Side-chain replacements in a minibinder against a bacterial selenoprotein

The target was a bacterial selenoprotein, or possibly one domain of it: MKQCSLNDFMEELKPWLDKSHIRSAELSGGDQLTIYFLDGMKNVYQIDDCNEKQIREVVSDLKKKGITVQE

The starting design was a 77-residue minibinder: SKRRRRAIREAAEIAKIVAENPELSLEELIRIVERWAKKYGLPSYGTREILRHYHGSAIAIYFYLVAAVFGIKFLPQ

Predicted structure:
């Protein structure tokens, strides 16, 4: 199975992926994920080692945690 | 790997320091992060500029450090 660093990263950060820490997220162009934190900061991640299914699963997991994801 | 797991554990310790020490200076934080990055052979290009932006945000710093461990690239803000 191909390595997907985004999936491993999100799994590691799972305790922080909720509405008490994350305001929202955004998937741009199918390959950039932005995490908007409640404190006004944001991180923009370039995704280059995950396929569409893997990215979609990450987005789905964020939505299940109550986080709005703009696609 | 054991080295990756230790790097992540120490990243959490750095975030905890930021959260527990609201008066921590940017220069002290840069020194801590650069020492950690060097210890684990992680890229540190642009660390000063990124940390200037995130200085008082423990969660943003933690996500940044863990992203570096997994080799996930940051785009310019």
């Amino acid at each position: 199975m191909k390595q997907c660093s985004l999936n491993d990263f999100m799994e590691e950060l799972k305790p922080w992926l909720d509405k008490s820490h994350i305001r929202s997220a955004e998937l741009s162009g199918g390959d950039q994920l932005t995490i908007y934190f409640l404190d006004g900061m944001k991180n923009v991640y370039q995704i280059d080692d995950c396929n569409e299914k893997q990215i979609r699963e990450v987005v789905s997991d964020l939505k299940k945690k109550g986080i709005t994801v703009q696609e | 790997s054991k080295r990756r797991r230790r790097a992540i554990r120490e990243a959490a310790e750095i975030a905890k320091i930021v959260a527990e020490n609201p008066e921590l200076s940017l220069e002290e934080l840069i020194r801590i992060v650069e020492r950690w990055a060097k210890k684990y052979g992680l890229p540190s290009y642009g660390t000063r500029e990124i940390l200037r932006h995130y200085h008082g945000s423990a969660i943003a710093i933690y996500f940044y450090l863990v992203a570096a461990v997994f080799g996930i690239k940051f785009l310019p803000q």

The site combined a helical stretch of the target (Ser5 to Trp16), strand residues including Phe37 and Met41 to Gln46, and nearby loops. The binder met it mainly with helix 4 and the following loop, plus parts of helices 1 and 3. All structures and binding changes here were predicted by computation, and none was measured. Each mutant was built on the running best and compared with it.

1. F63M replaced a phenylalanine in binder helix 4 that touched target Phe9, Leu13, Trp16, Leu17, Ile22 and Phe37. Weaker binding was computed for this mutant. Methionine kept only Leu13 and Phe37, which suggested that a slim, flexible chain could not fill this hydrophobic pocket as the ring had. The starting design remained the running best.

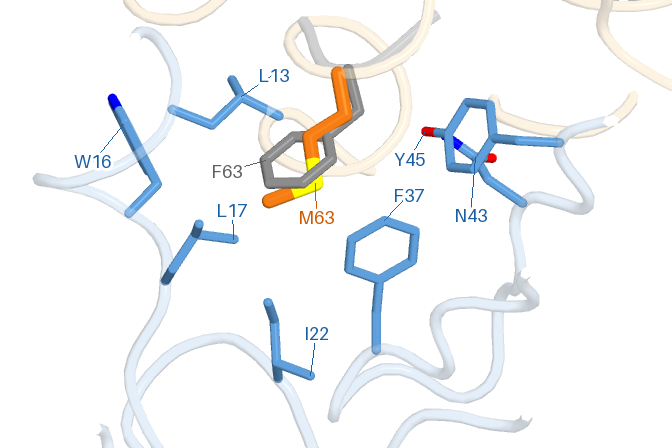
F63M is shown with the old side chain in gray, the new one in orange, and target residues, including Leu13, Trp16 and Phe37, in blue. The close-ups each come from a single predicted structure, whose polar contacts are dashed; the description keeps to bonds found in a majority of the models.

2. A37L, H53Q and F70Y came together. Binder Ala37 (helix 2) had no lasting target contact, His53 (helix 3) rested on target Met41, and Phe70 (helix 4) lay against target Asp8, Phe9 and Glu12, its backbone hydrogen-bonded to Ser5. Against the running best, the predicted advantage went to the mutant, and all three replacements were carried forward. Tyr70 added a hydrogen bond to Glu12, Gln53 only grazed Met41, and Leu37 stayed off the interface. Binder Gln77 also gained contact with target Val44. The comparison could not assign the gain to any one replacement.

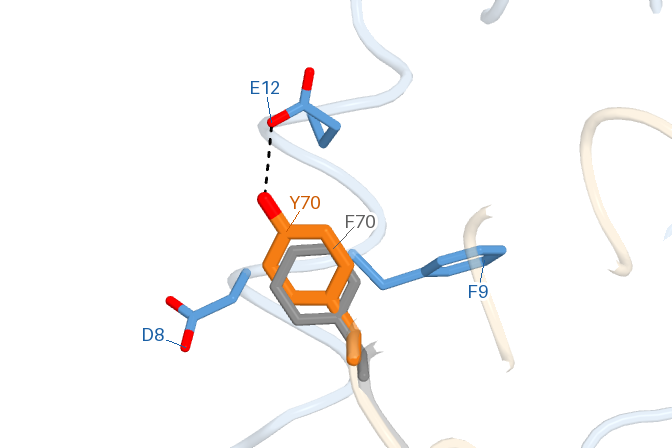
F70Y is shown beside target Asp8, Phe9 and Glu12.

3. L75R changed a binder loop residue that contacted target Gln32, Val44 and Gln46 and paired backbone to backbone with Val44. Following the replacement, the modelled complex was about equally stable, so Leu75 stayed. Arginine preserved those contacts and added a hydrogen bond to Gln46. Its long aliphatic stem probably stood in for leucine, while the backbone pairing needed no particular side chain.

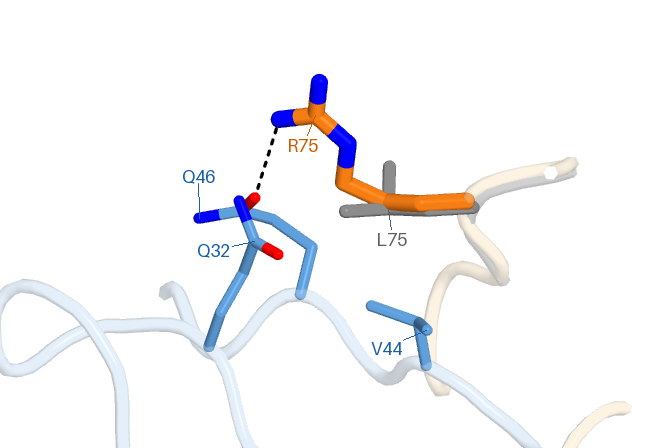
L75R is shown with target Gln32, Val44 and Gln46.

4. F74V shrank the neighboring loop residue, whose ring lay against target Asn43 and Tyr45. The predicted effect on binding was strongly favorable, and this became the running best. Valine touched the same residues, and a salt bridge from binder Lys73 to target Asp48 disappeared, so the contacts did not explain the gain. One possibility is that valine, which favors extended backbones, suited a loop running alongside a target strand.

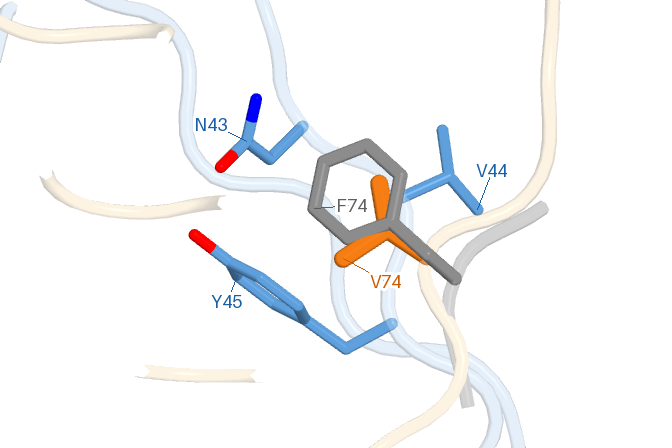
F74V is shown next to target Asn43, Val44 and Tyr45.

5. Y70F removed the hydroxyl from binder Tyr70, which hydrogen-bonded to target Glu12. In computed binding, the result was parity with the running best, and Tyr70 stayed. Phenylalanine kept the contacts with target Ser5, Asp8, Phe9 and Glu12, but the Glu12 hydrogen bond went, as did binder Val66's contact with that residue. The hydroxyl therefore seemed to contribute little in this background.

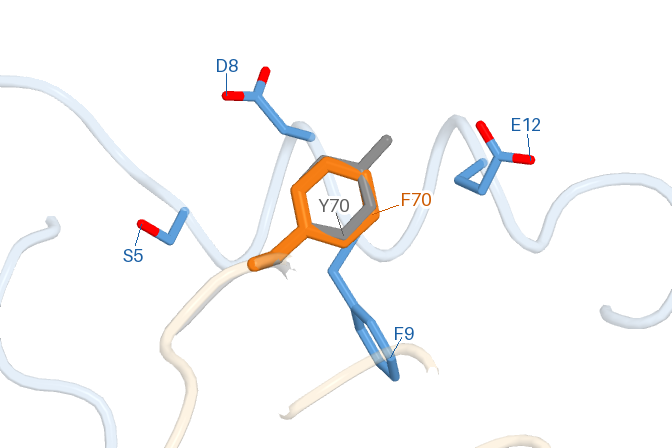
Y70F is shown against target Ser5, Asp8, Phe9 and Glu12.

6. Q53E put a negative charge on binder helix 3, where glutamine just brushed target Met41. Essentially unaltered binding was computed, and Gln53 was retained. Glutamate made equally marginal contact, and binder Gln77 came away from target Val44. The position was probably too peripheral for its charge to matter.

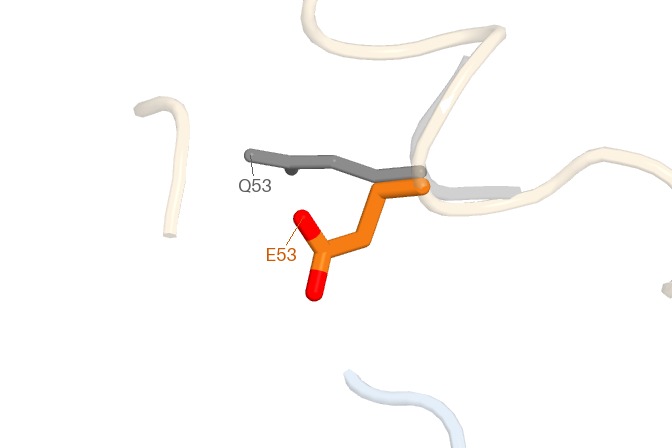
Q53E is shown with no target residue near enough to draw.

7. A12L enlarged a residue in binder helix 1 that had no consistent contact with the target. The predicted comparison with the running best was a tie, so Ala12 stayed. Leucine just reached target Trp16, apparently burying too little surface to make a difference.

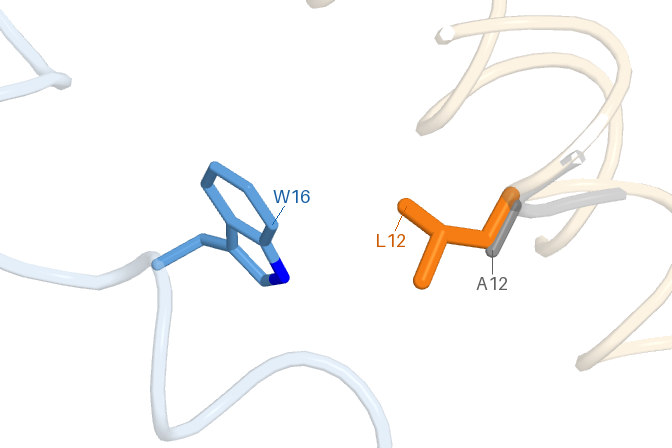
A12L is shown near target Trp16.

8. F63K put lysine in place of the binder ring that sat among target Leu13, Trp16, Leu17, Ile22 and Phe37. Following this replacement, the complex was predicted to be far less stable, and Phe63 was kept. The mutant could not be placed reliably on the target, so there were no new contacts to read. The likely cause was the cost of stripping water from a charge to bury it in a hydrophobic pocket.

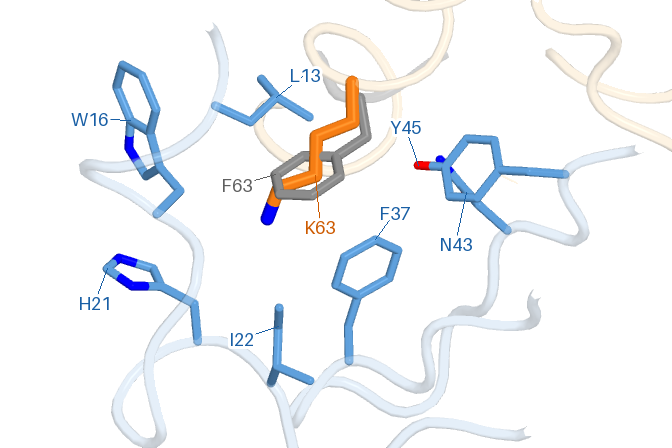
F63K is shown with target residues including Leu13, Trp16, Ile22 and Phe37.

9. I8K, F63I and I72L were combined. Binder Ile8 (helix 1) touched target Glu12, Phe63 occupied its pocket, and Ile72 (loop) met target Ser5, Phe9 and Tyr45. The computed effect on binding was severely detrimental, and none was kept. Lys8 formed a salt bridge with Glu12, Leu72 traded Ser5 for Leu6, and Ile63 reached only target Phe9, Leu13 and Phe37. Binder Lys73 regained its salt bridge, while binder Tyr54, Ala60 and Ala67 lost packing against target Lys42, Phe37 and Tyr45, respectively. Given the earlier mutants at position 63, the missing ring was the likeliest cause, though it was not isolated here.

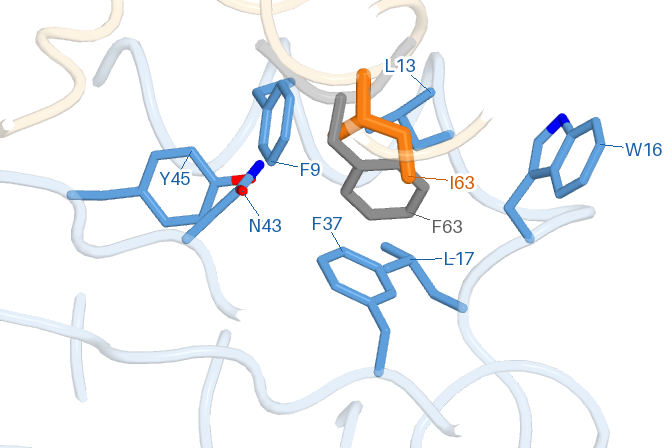
F63I is shown among target residues including Phe9, Leu13, Trp16 and Phe37.

10. Y64S cut back a tyrosine in binder helix 4 that only skimmed target Asn43. Predicted binding came out level with the running best, and Tyr64 stayed. Serine made a hydrogen bond to Asn43, which may have been worth little more than the bonds to water it displaced.

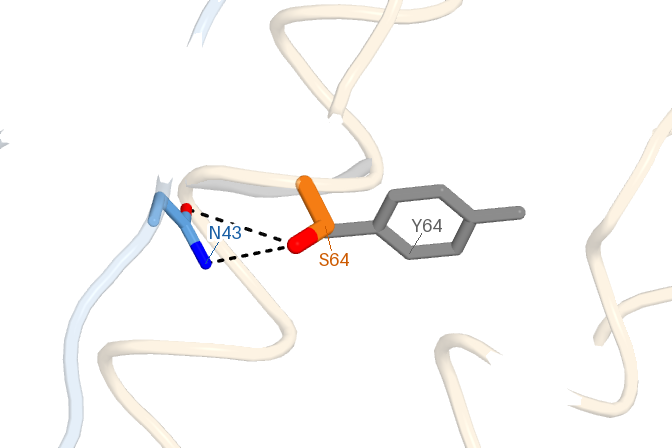
Y64S is shown beside target Asn43.

11. I72V removed one carbon from the binder loop residue nestled against target Ser5, Phe9 and Tyr45. The computation gave about the same binding, so Ile72 was retained. Valine held the same partners, although binder Ala67, Val74 and Gln77 lost touch with target Tyr45, Asn43 and Val44, respectively. A slightly smaller branched side chain seemed sufficient here.

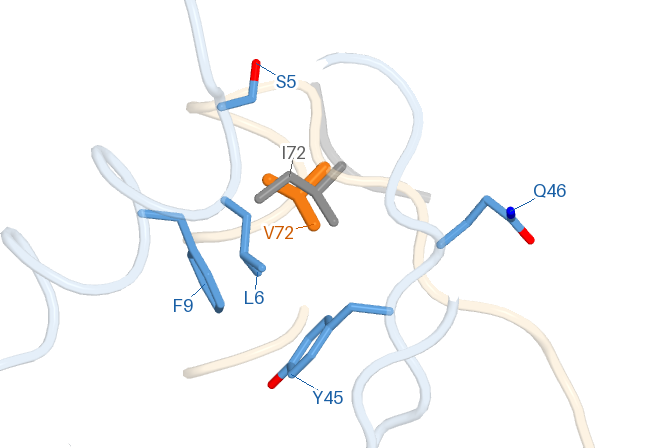
I72V is shown with target residues including Ser5, Phe9 and Tyr45.

12. Y54L replaced a tyrosine in binder helix 3 that lay against target Lys42 and Asn43, hydrogen-bonding to the Lys42 backbone and to Asn43. Against the running best, the mutant had the predicted advantage, and Leu54 was carried forward. Leucine gave up those bonds and settled against target Met41, while the backbone of binder Ala60 gained a hydrogen bond to Asn43. Nonpolar contact with methionine, together with a new partner for Asn43, plausibly outweighed what was lost.

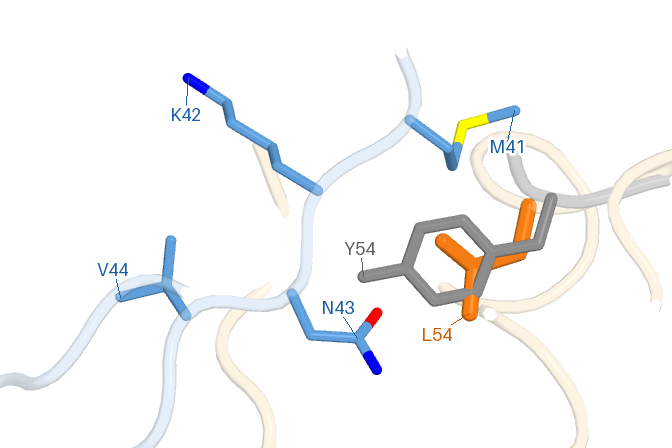
Y54L is shown alongside target Met41, Lys42, Asn43 and Val44.

13. Y40F, Y64K and Y70F changed three binder tyrosines. Tyr40 (helix 2) had no persistent target contact, Tyr64 grazed target Asn43, and Tyr70 lay on the target helix, bonded to Glu12. Following these replacements, the modelled complex was less stable, and none was adopted. Phe40 remained off the interface, Lys64 touched and hydrogen-bonded to Asn43, and Phe70 lost the Glu12 bond, with binder Val66 also leaving Glu12. Since Y70F alone had been neutral, suspicion fell on the other replacements or the combination, but the contacts offered no clear explanation.

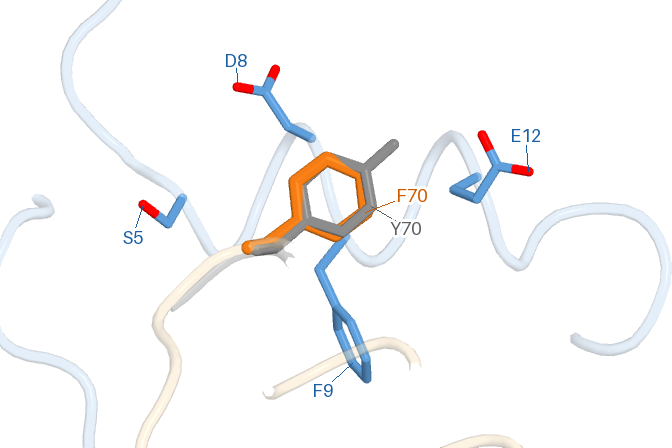
Y70F, one of this mutant's replacements, is shown with target Ser5, Asp8, Phe9 and Glu12.

14. I8H, L54H and V66S made three hydrophobic binder positions more polar. Ile8 had touched target Glu12, Leu54 target Met41, and Val66 (helix 4) target Phe9, Glu12 and Leu13. The predicted effect on binding was detrimental, so the running best stood. His8 hydrogen-bonded to Glu12, and His54 exchanged Met41 for bonds to target Asn43 and the Lys42 backbone. Ser66 still faced Phe9 and Leu13, and binder Leu75 lost target Gln32. Placing a hydroxyl against nonpolar residues or giving up Met41 could each have been costly, but their shares could not be separated.

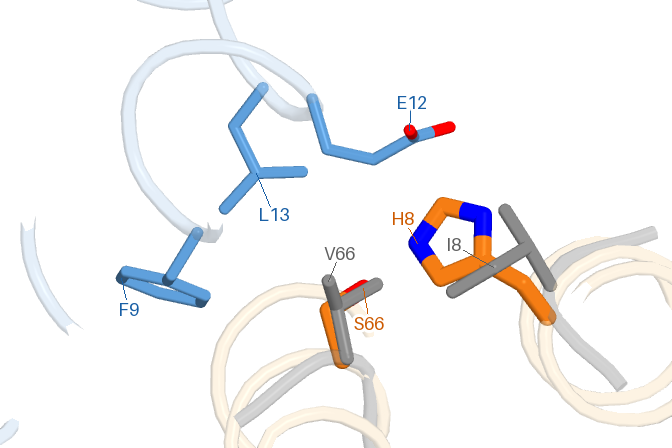
V66S and I8H are shown with target Phe9, Glu12 and Leu13.

15. Y70F was made alone in the Leu54 background, where binder Tyr70 still hydrogen-bonded to target Glu12. For predicted binding, the result was parity with the running best, and Tyr70 stayed. That bond and binder Val66's contact with Glu12 vanished again, while the ring contacts and the backbone bond to target Ser5 survived. This supported the inference that the hydroxyl was dispensable.

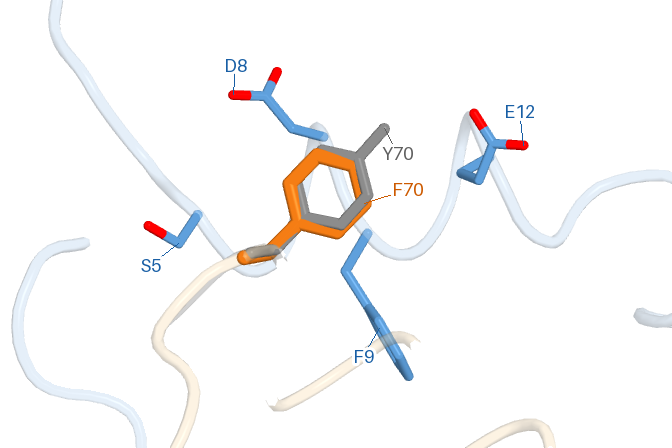
Y70F is shown facing target Ser5, Asp8, Phe9 and Glu12.

16. I8V shortened the binder helix 1 residue that leaned on target Glu12. Binding was computed to be essentially unchanged, and Ile8 was kept. Valine still reached Glu12, so isoleucine's extra carbon probably added little.

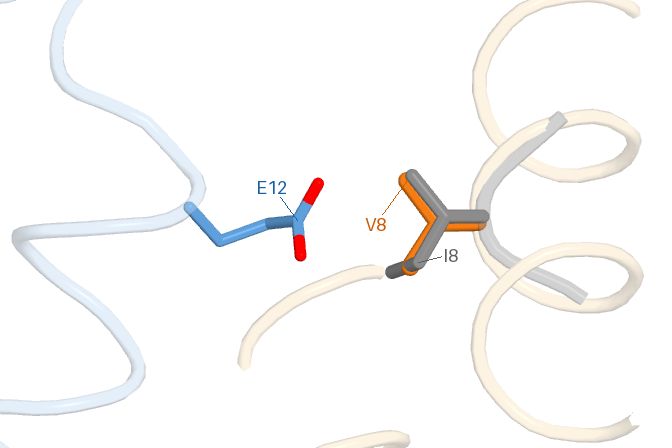
I8V is shown next to target Glu12.

17. L24I altered a binder loop residue with no regular target contact. The mutant and the running best tied in predicted binding, leaving Leu24 in place. Isoleucine also stayed clear of the target, and so conservative a swap presumably left the fold undisturbed.

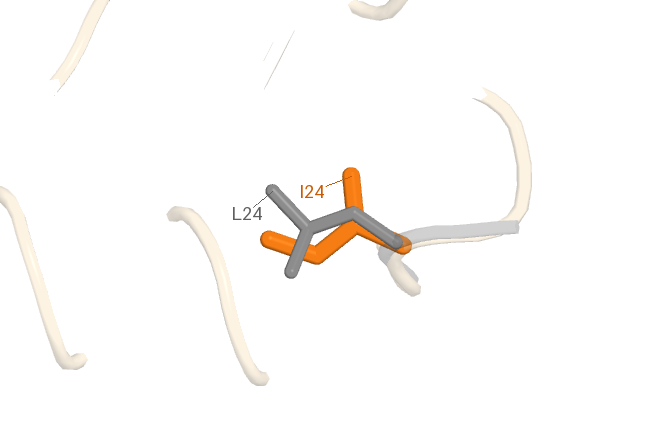
L24I is shown with no target residue within drawing range.

18. F63Y added a hydroxyl to the binder ring surrounded by target Leu13, Trp16, Leu17, Ile22 and Phe37. Following the replacement, the predicted complex was far less stable, and Phe63 stayed. Tyrosine kept the other pocket contacts but exchanged packing against Trp16 for a hydrogen bond to its backbone. That bond probably could not repay the cost of fitting a polar group into a snug, nonpolar space.

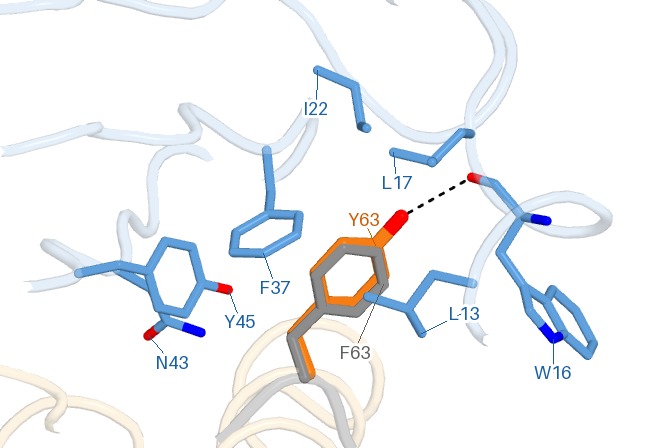
F63Y is shown among target residues including Leu13, Trp16, Leu17, Ile22 and Phe37.

The best design overall was mutant 12, which carried A37L, H53Q, Y54L, F70Y and F74V. It was predicted to bind far better than the start, with a confidently modelled interface.

Its sequence was: SKRRRRAIREAAEIAKIVAENPELSLEELIRIVERWLKKYGLPSYGTREILRQLHGSAIAIYFYLVAAVYGIKVLPQ

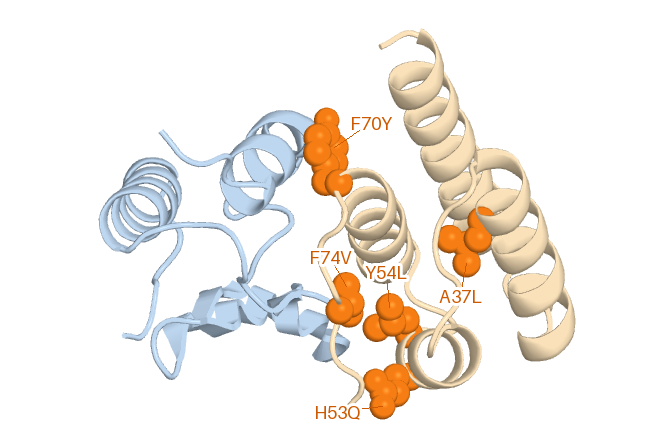
The whole final complex is shown with the target in pale blue, the binder in pale orange, and side chains that differ from the start as orange spheres.

The predictions favored a hydrophobic face on binder helix 4, centered on phenylalanine at position 63 in the pocket formed by target Leu13, Trp16, Leu17, Ile22 and Phe37. Beside it, binder Val66 and an aromatic residue at 70, either tyrosine or phenylalanine, covered the target helix. Binder Ile59, Ala60, Tyr62 and Ala67 completed this face but were never varied.

Along the target strand, the predictions preferred leucine to tyrosine at binder position 54, against target Met41, and strongly preferred valine to phenylalanine at 74. On either side of that valine, binder residues 73 and 75 made backbone hydrogen bonds to target Gln46 and Val44. Isoleucine or valine served at binder positions 8 and 72, and leucine or arginine at 75.

The predictions argued most clearly against a flexible, charged or hydroxyl-bearing side chain at 63, and also against making positions 8, 54 and 66 polar together. No single replacement that added a side-chain hydrogen bond improved predicted binding, so well-fitted nonpolar side chains looked the better choice for this site.